# Editing a nanobody against a heavy-metal-associated domain

The target is a bacterial heavy-metal-associated domain-containing protein.

Target sequence: MMIQEKFLVGGMTCSACSAHVQKAVEEQAGVQSVSVNLLTNSMKVEFDQNAVSEKEIIAAVEQEGYSSFRQS

Starting nanobody, numbered sequentially rather than by an antibody scheme: EVQLVESGGGLVQPGGSLRLSCTTSTSVSSLVIVGWYRQAPGKQRELVASIFSNGTIKYADSMKGRFTISRDNARNTVFLEMNNLTTEDTAVYYCNAILLIEEGRAVQYWGQGTQVTVSS

A model of the two together, with the target as the first chain:
Amino acid sequence: MMIQEKFLVGGMTCSACSAHVQKAVEEQAGVQSVSVNLLTNSMKVEFDQNAVSEKEIIAAVEQEGYSSFRQS
Amino acid sequence: EVQLVESGGGLVQPGGSLRLSCTTSTSVSSLVIVGWYRQAPGKQRELVASIFSNGTIKYADSMKGRFTISRDNARNTVFLEMNNLTTEDTAVYYCNAILLIEEGRAVQYWGQGTQVTVSS
């Protein structure tokens, strides 16, 4: 089941930060696409929820030194 | 609903200092992240500094050493102290807050911004 969810990402200070976040999330098995938006402190992730969870996506971002939350 | 009101902007000469304030309509200690952002004419909005509820602070590399973020929980206010300002610091400065509403879920709020102009 491919779904798209929006996440808030805290602590991105520059475009290099957003590139690190994008790469970390894209490398998770089951993630099809990632779009990081510095202007809105967010990312949109398209992923197979049978292959990866939102918790794993959040953990990948946190491993890079940032914070992430599912946007309500 | 959280409201953020920025103040303290204005006109300052190069080398000068300003302190910006962001007053929140809720307890500032309940906000998981409060940050200052700025947007200069013709540029994308960028993070300046963030303060986390646990006290962790992050600064953009270009602002390190010149800007200080701090928090006064009693006044529900987050400050940005800016020193040694240059014309490149001219921008609208926005307060941003993230409120955790459930485990793993959050809502983001923005203020209307305050203008900082550095000019001779």

Every structure and binding effect described here comes from computation, not experiment.

## 1. Would asparagine in place of Val32 strengthen the binder's predicted grip?

Result: No, it weakens it. This CDR1 edit swaps a hydrophobic side chain for a polar one. Neither version settles reliably on the target, so contacts cannot explain the loss. The starting sequence remains the working design.

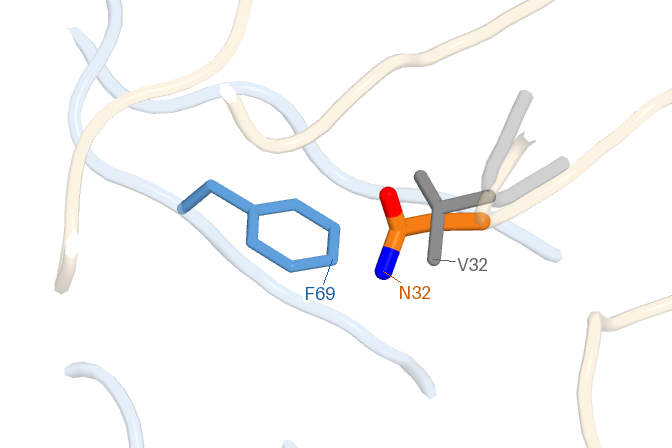
Asparagine in place of Val32 near target Phe69, with the old side chain gray, the new one orange and the target blue. Each close-up shows one of several predicted models, with close polar atoms joined by dashes; a bond that most other predictions lack is treated as absent in the text.

## 2. Would you expect isoleucine in place of Gly104 to help the binder engage?

Result: Yes, it should help. With glycine at this CDR3 position, the binder has no dependable placement. Isoleucine rests against the target's helix at Glu54, Lys55 and Ile58, while its backbone hydrogen-bonds to that of target Arg70.

The added side chain probably anchors the loop against Ile58 and the carbon stems of the charged residues. Ile104 joins the working design.

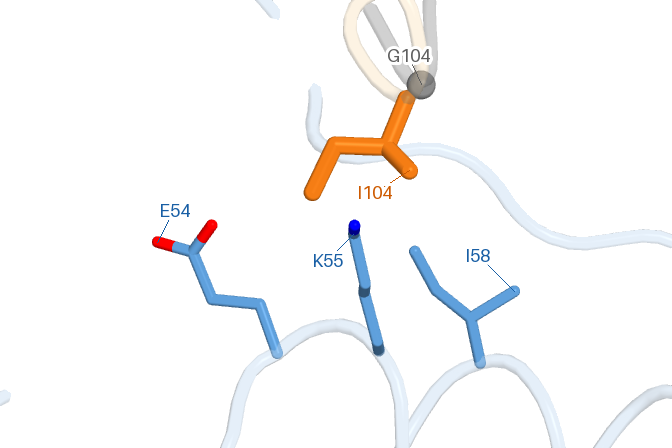
Isoleucine in place of Gly104, with target Glu54, Lys55 and Ile58.

## 3. Weaker or stronger: asparagine in place of Lys58, serine in place of Ile98 and valine in place of Ala106?

Result: Weaker in the prediction. In the working design, CDR2's Lys58 hydrogen-bonds to the backbone of target Gly65. In CDR3, Ile98 lies against target Leu8 and Phe69, while Ala106 meets Phe69 and pairs its backbone with Arg70 and Ser72.

The variant has no reliable placement. Three contact points change together, so none can be singled out, and all three edits are dropped.

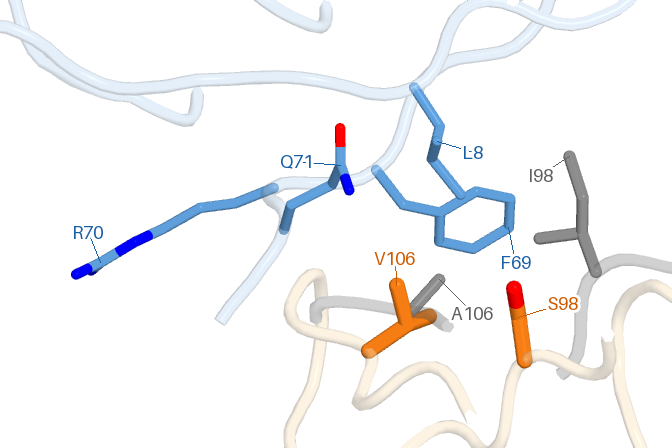
Valine in place of Ala106 and serine in place of Ile98, with target Leu8, Phe69, Arg70 and Gln71.

## 4. Up, down or flat: how does tyrosine in place of Val107 affect predicted binding?

Result: Flat. This CDR3 valine only grazes target Leu8 and Ser72. Tyrosine presses against Ser72, and binder Ile33 gains contact with target Phe69. A small polar serine may offer the ring little worth burying. Val107 stays.

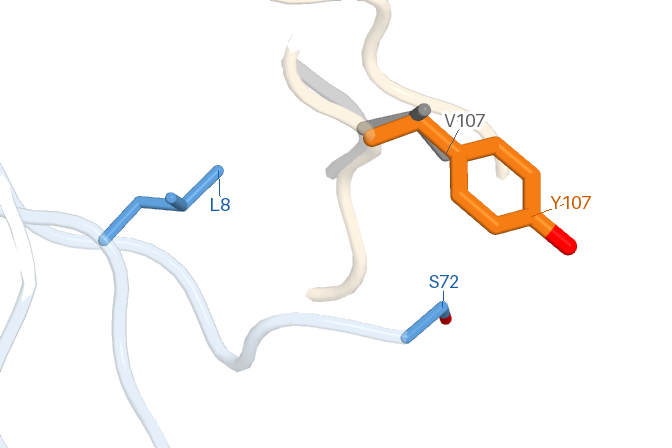
Tyrosine in place of Val107, with target Leu8 and Ser72.

## 5. Would phenylalanine in place of Ile98, glutamate in place of Arg105 and threonine in place of Val107 tighten the modelled grip?

Result: No, the grip weakens. These CDR3 edits alter Ile98's hydrophobic contact, Val107's light touch and the charge at 105. There, the binder's arginine hydrogen-bonds to target Ser72 but sits against the like-charged Arg70.

The variant's position is too uncertain to show what each replacement does. The combination is set aside.

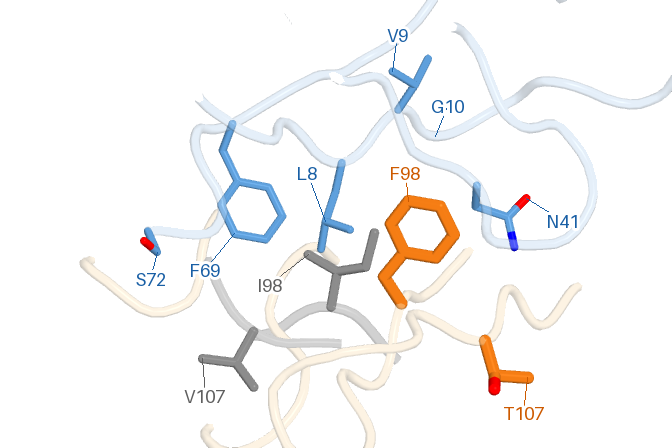
Phenylalanine in place of Ile98 and threonine in place of Val107, with target Leu8, Val9, Gly10, Asn41, Phe69 and Ser72.

## 6. Would you expect proline in place of Ile98 to help engagement?

Result: No, it should hinder it greatly. Isoleucine's contacts with target Leu8 and Phe69 give way to an unsettled complex. Proline has less reach, restricts the backbone and lacks an amide hydrogen, any of which could disrupt the base of CDR3. Ile98 stays.

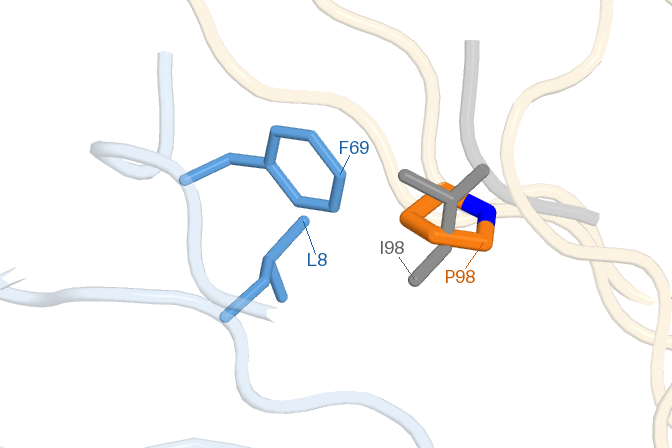
Proline in place of Ile98, laid onto the earlier design's pose, with target Leu8 and Phe69.

## 7. Weaker or stronger: the binder with threonine in place of Glu103?

Result: Neither, by prediction. The CDR3 glutamate forms a salt bridge with target Lys55, whereas threonine makes no lasting contact. The bridge seems to add little, perhaps because water competes for both charges. The working design keeps Glu103.

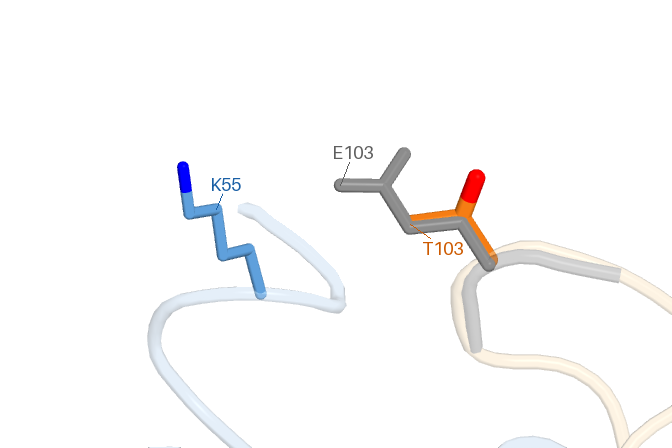
Threonine in place of Glu103, with target Lys55.

## 8. Up, down or flat: threonine in place of Asn96, with leucine in place of both Ile104 and Ala106?

Result: Down in the model. At CDR3's base, Asn96 only brushes target Asn41, but Ile104 and Ala106 supply both hydrophobic contact and backbone pairing.

The variant lacks a dependable placement. Reshaping side chains along that paired stretch may spoil the fit, though no edit is tested alone. None is kept.

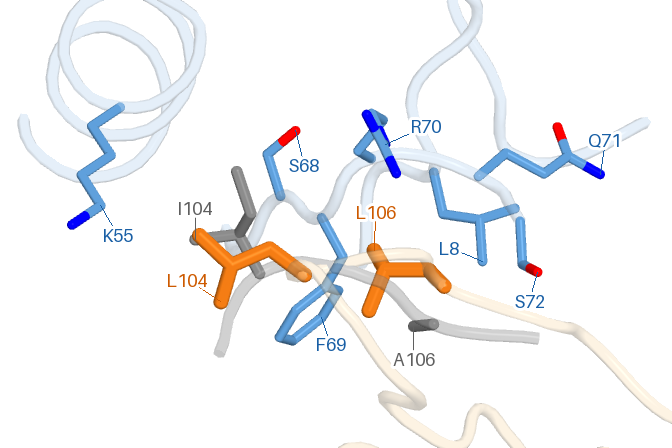
Leucine in place of Ala106 and Ile104, laid onto the earlier design's pose, with target residues including Lys55, Phe69 and Arg70.

## 9. Would tyrosine in place of Phe52, glycine in place of Asn96 and threonine in place of Ile98 strengthen predicted binding?

Result: No, it weakens sharply. CDR2's Phe52 skims target Gly10, Gly11 and Ser67, and Asn96 is similarly peripheral, while Ile98 has firmer hydrophobic contacts.

The variant cannot be placed with confidence. A smaller, polar residue at 98 is a plausible cause, but the added hydroxyl at 52 or flexibility at 96 could contribute. The working design is unchanged.

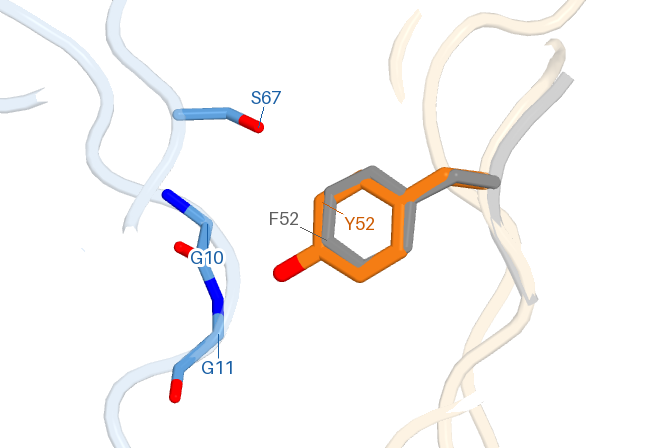
Tyrosine in place of Phe52, laid onto the earlier design's pose, with target Gly10, Gly11 and Ser67.

## 10. Would you expect valine in place of Ile98 to help the binder engage?

Result: No, it should hinder engagement. Valine is also branched and hydrophobic, just one carbon smaller. Yet the complex, which had Ile98 against target Leu8 and Phe69, becomes uncertain. This suggests the position needs reach as well as hydrophobicity. Valine is dropped.

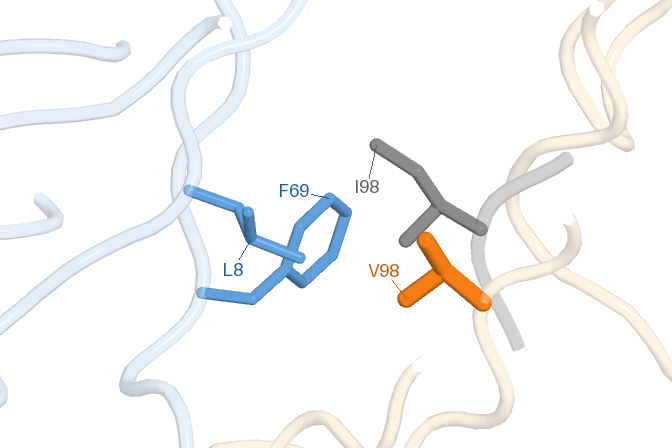
Valine in place of Ile98, with target Leu8 and Phe69.

## 11. Weaker or stronger: the binder with lysine in place of Tyr59?

Result: Neither, as computed. Both residues make only glancing contact with target Thr13, so this CDR2 side chain probably contributes little. Tyr59 stays.

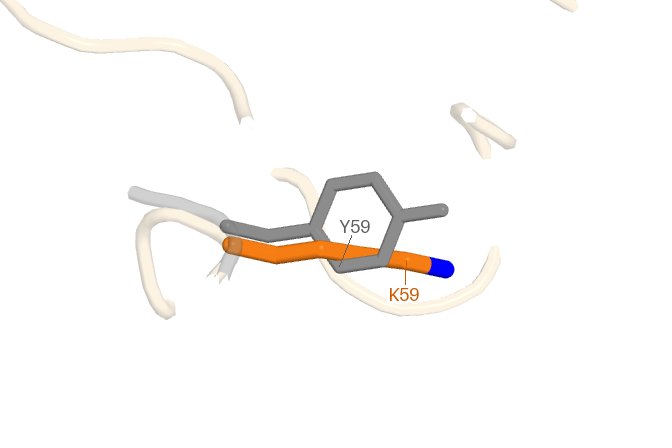
Lysine in place of Tyr59, with no target residue close enough to draw.

## 12. Up, down or flat: valine in place of Ile33, arginine in place of Leu100 and glutamate in place of Arg105?

Result: Up in the prediction. Glu105 forms a salt bridge with target Arg70, where two positive charges previously met, and retains the hydrogen bond to Ser72. In CDR3, Arg100 leans on target Phe69 as leucine did. In CDR1, Ile33's faint contacts with target Gly10, Ser67 and Phe69 shrink to Ser67 alone with valine. Elsewhere, binder Phe52 closes on Gly10 and Ile98 leaves Phe69.

Turning repulsion into attraction is an appealing explanation, but it is not isolated, and Glu105 also appeared in step 5's weaker combination. All three edits enter the working design.

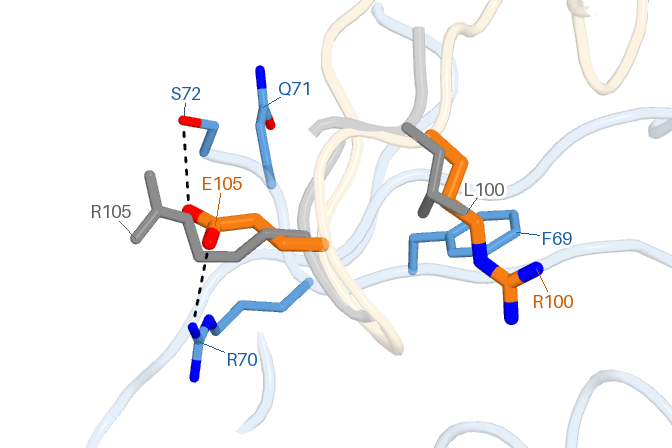
Glutamate in place of Arg105 and arginine in place of Leu100, with target Phe69, Arg70, Gln71 and Ser72.

## 13. Would phenylalanine in place of Ile98 strengthen the predicted grip?

Result: Yes, greatly. Isoleucine by now rests only on target Leu8, while phenylalanine covers Leu8, Val9, Gly10 and Asn41. Glycine has no side chain, which probably leaves room for a broad ring to lie close to the strand.

The wider interface shifts too. Binder Leu47 gains contact with target Met12, Phe52 with Tyr66, and Ala60 with Thr13. Binder Lys58 leaves target Gly11, and Arg100 leaves Phe69.

Step 5 also included Phe98 and Glu105, but with Thr107, Ile33 and Leu100, so context evidently matters. Phe98 is carried forward.

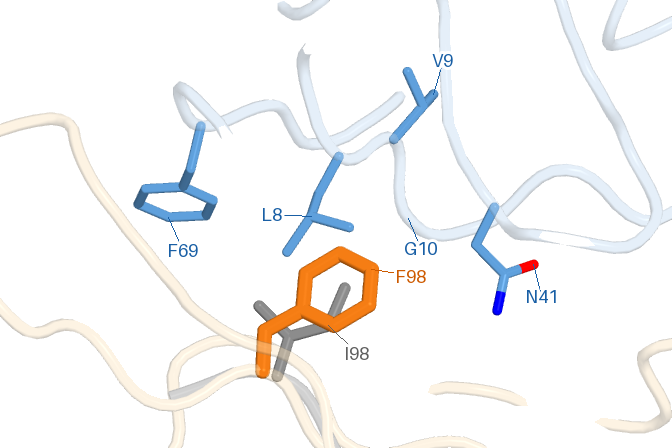
Phenylalanine in place of Ile98, with target Leu8, Val9, Gly10, Asn41 and Phe69.

## 14. Would you expect tyrosine in place of Lys58 to help engagement?

Result: No, it should hinder it severely. The binder's lysine hydrogen-bonds to the backbone of target Gly65 and lies along Tyr66. Tyrosine keeps a bond to Gly65 but loses Tyr66, and the binder's Leu47 and Ala60 let go of target Met12 and Thr13.

A hydrogen bond alone appears insufficient, and lysine's flexible, charged chain may fit where a rigid ring cannot. Lys58 stays.

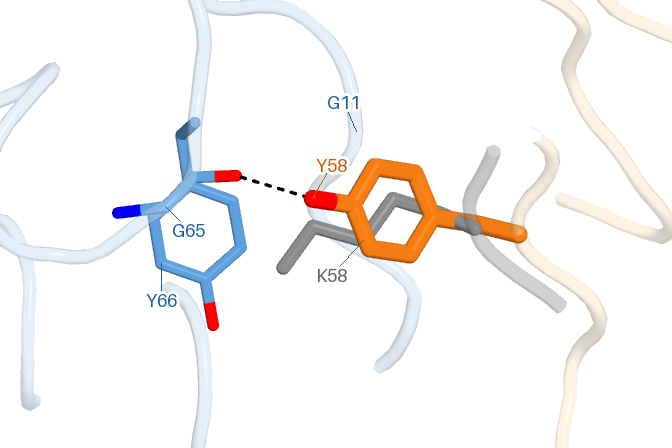
Tyrosine in place of Lys58, with target Gly11, Gly65 and Tyr66.

## 15. Weaker or stronger: the binder with glutamine in place of Tyr59?

Result: Neither, in the model. Glutamine just brushes target Thr13, as tyrosine does, and binder Lys58 regains contact with target Gly11 without a clear benefit. Position 59 again looks tolerant. Tyr59 is retained.

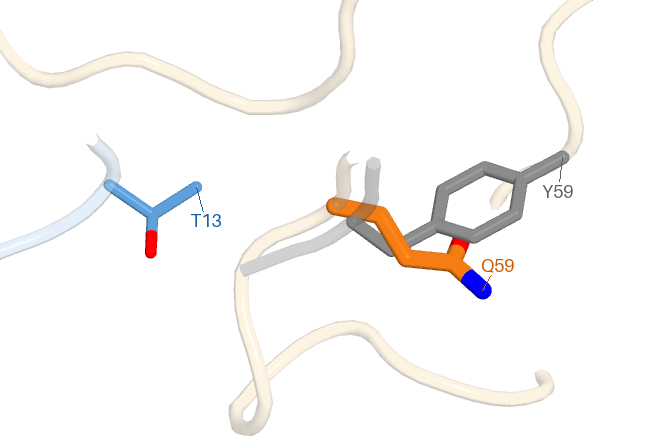
Glutamine in place of Tyr59, with target Thr13.

## 16. Up, down or flat: how does glutamate in place of Lys58 affect predicted binding?

Result: Far down. Lysine's contacts with target Gly65 and Tyr66 vanish, and glutamate finds no steady partner. Binder Leu47 also loses target Met12, and Phe52 loses Gly11 and Tyr66.

Glutamate is shorter and cannot donate a hydrogen bond to a backbone carbonyl, which may loosen this whole side of the interface. The edit is discarded.

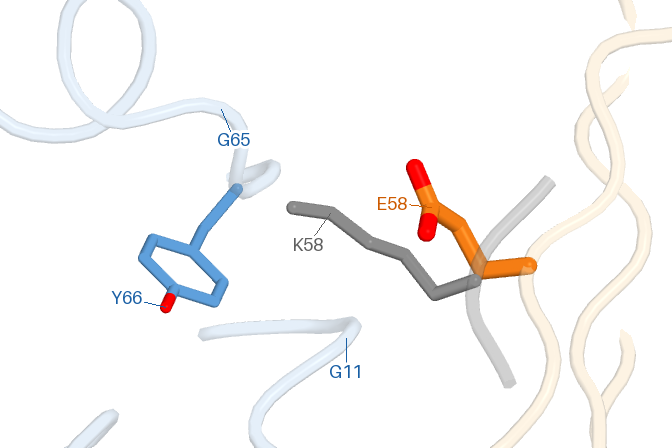
Glutamate in place of Lys58, with target Gly11, Gly65 and Tyr66.

## What this target wants from a binder

The best design comes from step 13 and carries Val33, Phe98, Arg100, Ile104 and Glu105. It is predicted to bind far better than the start, with a confidently modelled interface.

Final sequence: EVQLVESGGGLVQPGGSLRLSCTTSTSVSSLVVVGWYRQAPGKQRELVASIFSNGTIKYADSMKGRFTISRDNARNTVFLEMNNLTTEDTAVYYCNAFLRIEEIEAVQYWGQGTQVTVSS

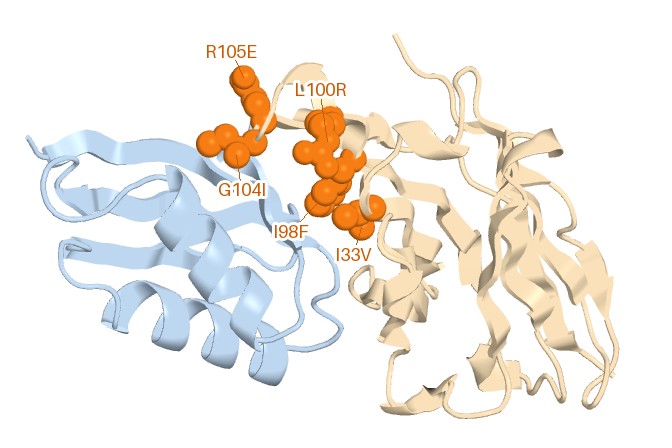
The final complex, with the target pale blue, the binder pale orange and side chains that differ from the start as orange spheres.

The predictions favor two hydrophobic anchors in CDR3, each supported by a single edit: phenylalanine at 98 over target Leu8 to Gly10, and isoleucine at 104 against the helix. Binder residues 104 and 106 also pair with the target's backbone at Arg70 and Ser72. An acid at 105 and a small residue at 106 suit this stretch, though both were only varied in combinations.

Outside CDR3, the predictions favor lysine at 58, reaching target Gly65 and Tyr66, with Phe52 covering Gly10 and Gly11. The framework contributes contacts that were never edited directly: Tyr37, Gln44 and Arg45 meet target Leu39 or Asn41, while Leu47 and Ala60 meet the loop from Gly11 to Thr13.

Positions 59, 103 and 107 tolerate the single edits tried. The predictions argue against proline or smaller side chains at 98, tyrosine or glutamate at 58, a bare glycine at 104, and asparagine at 32, where valine ends up against target Phe69.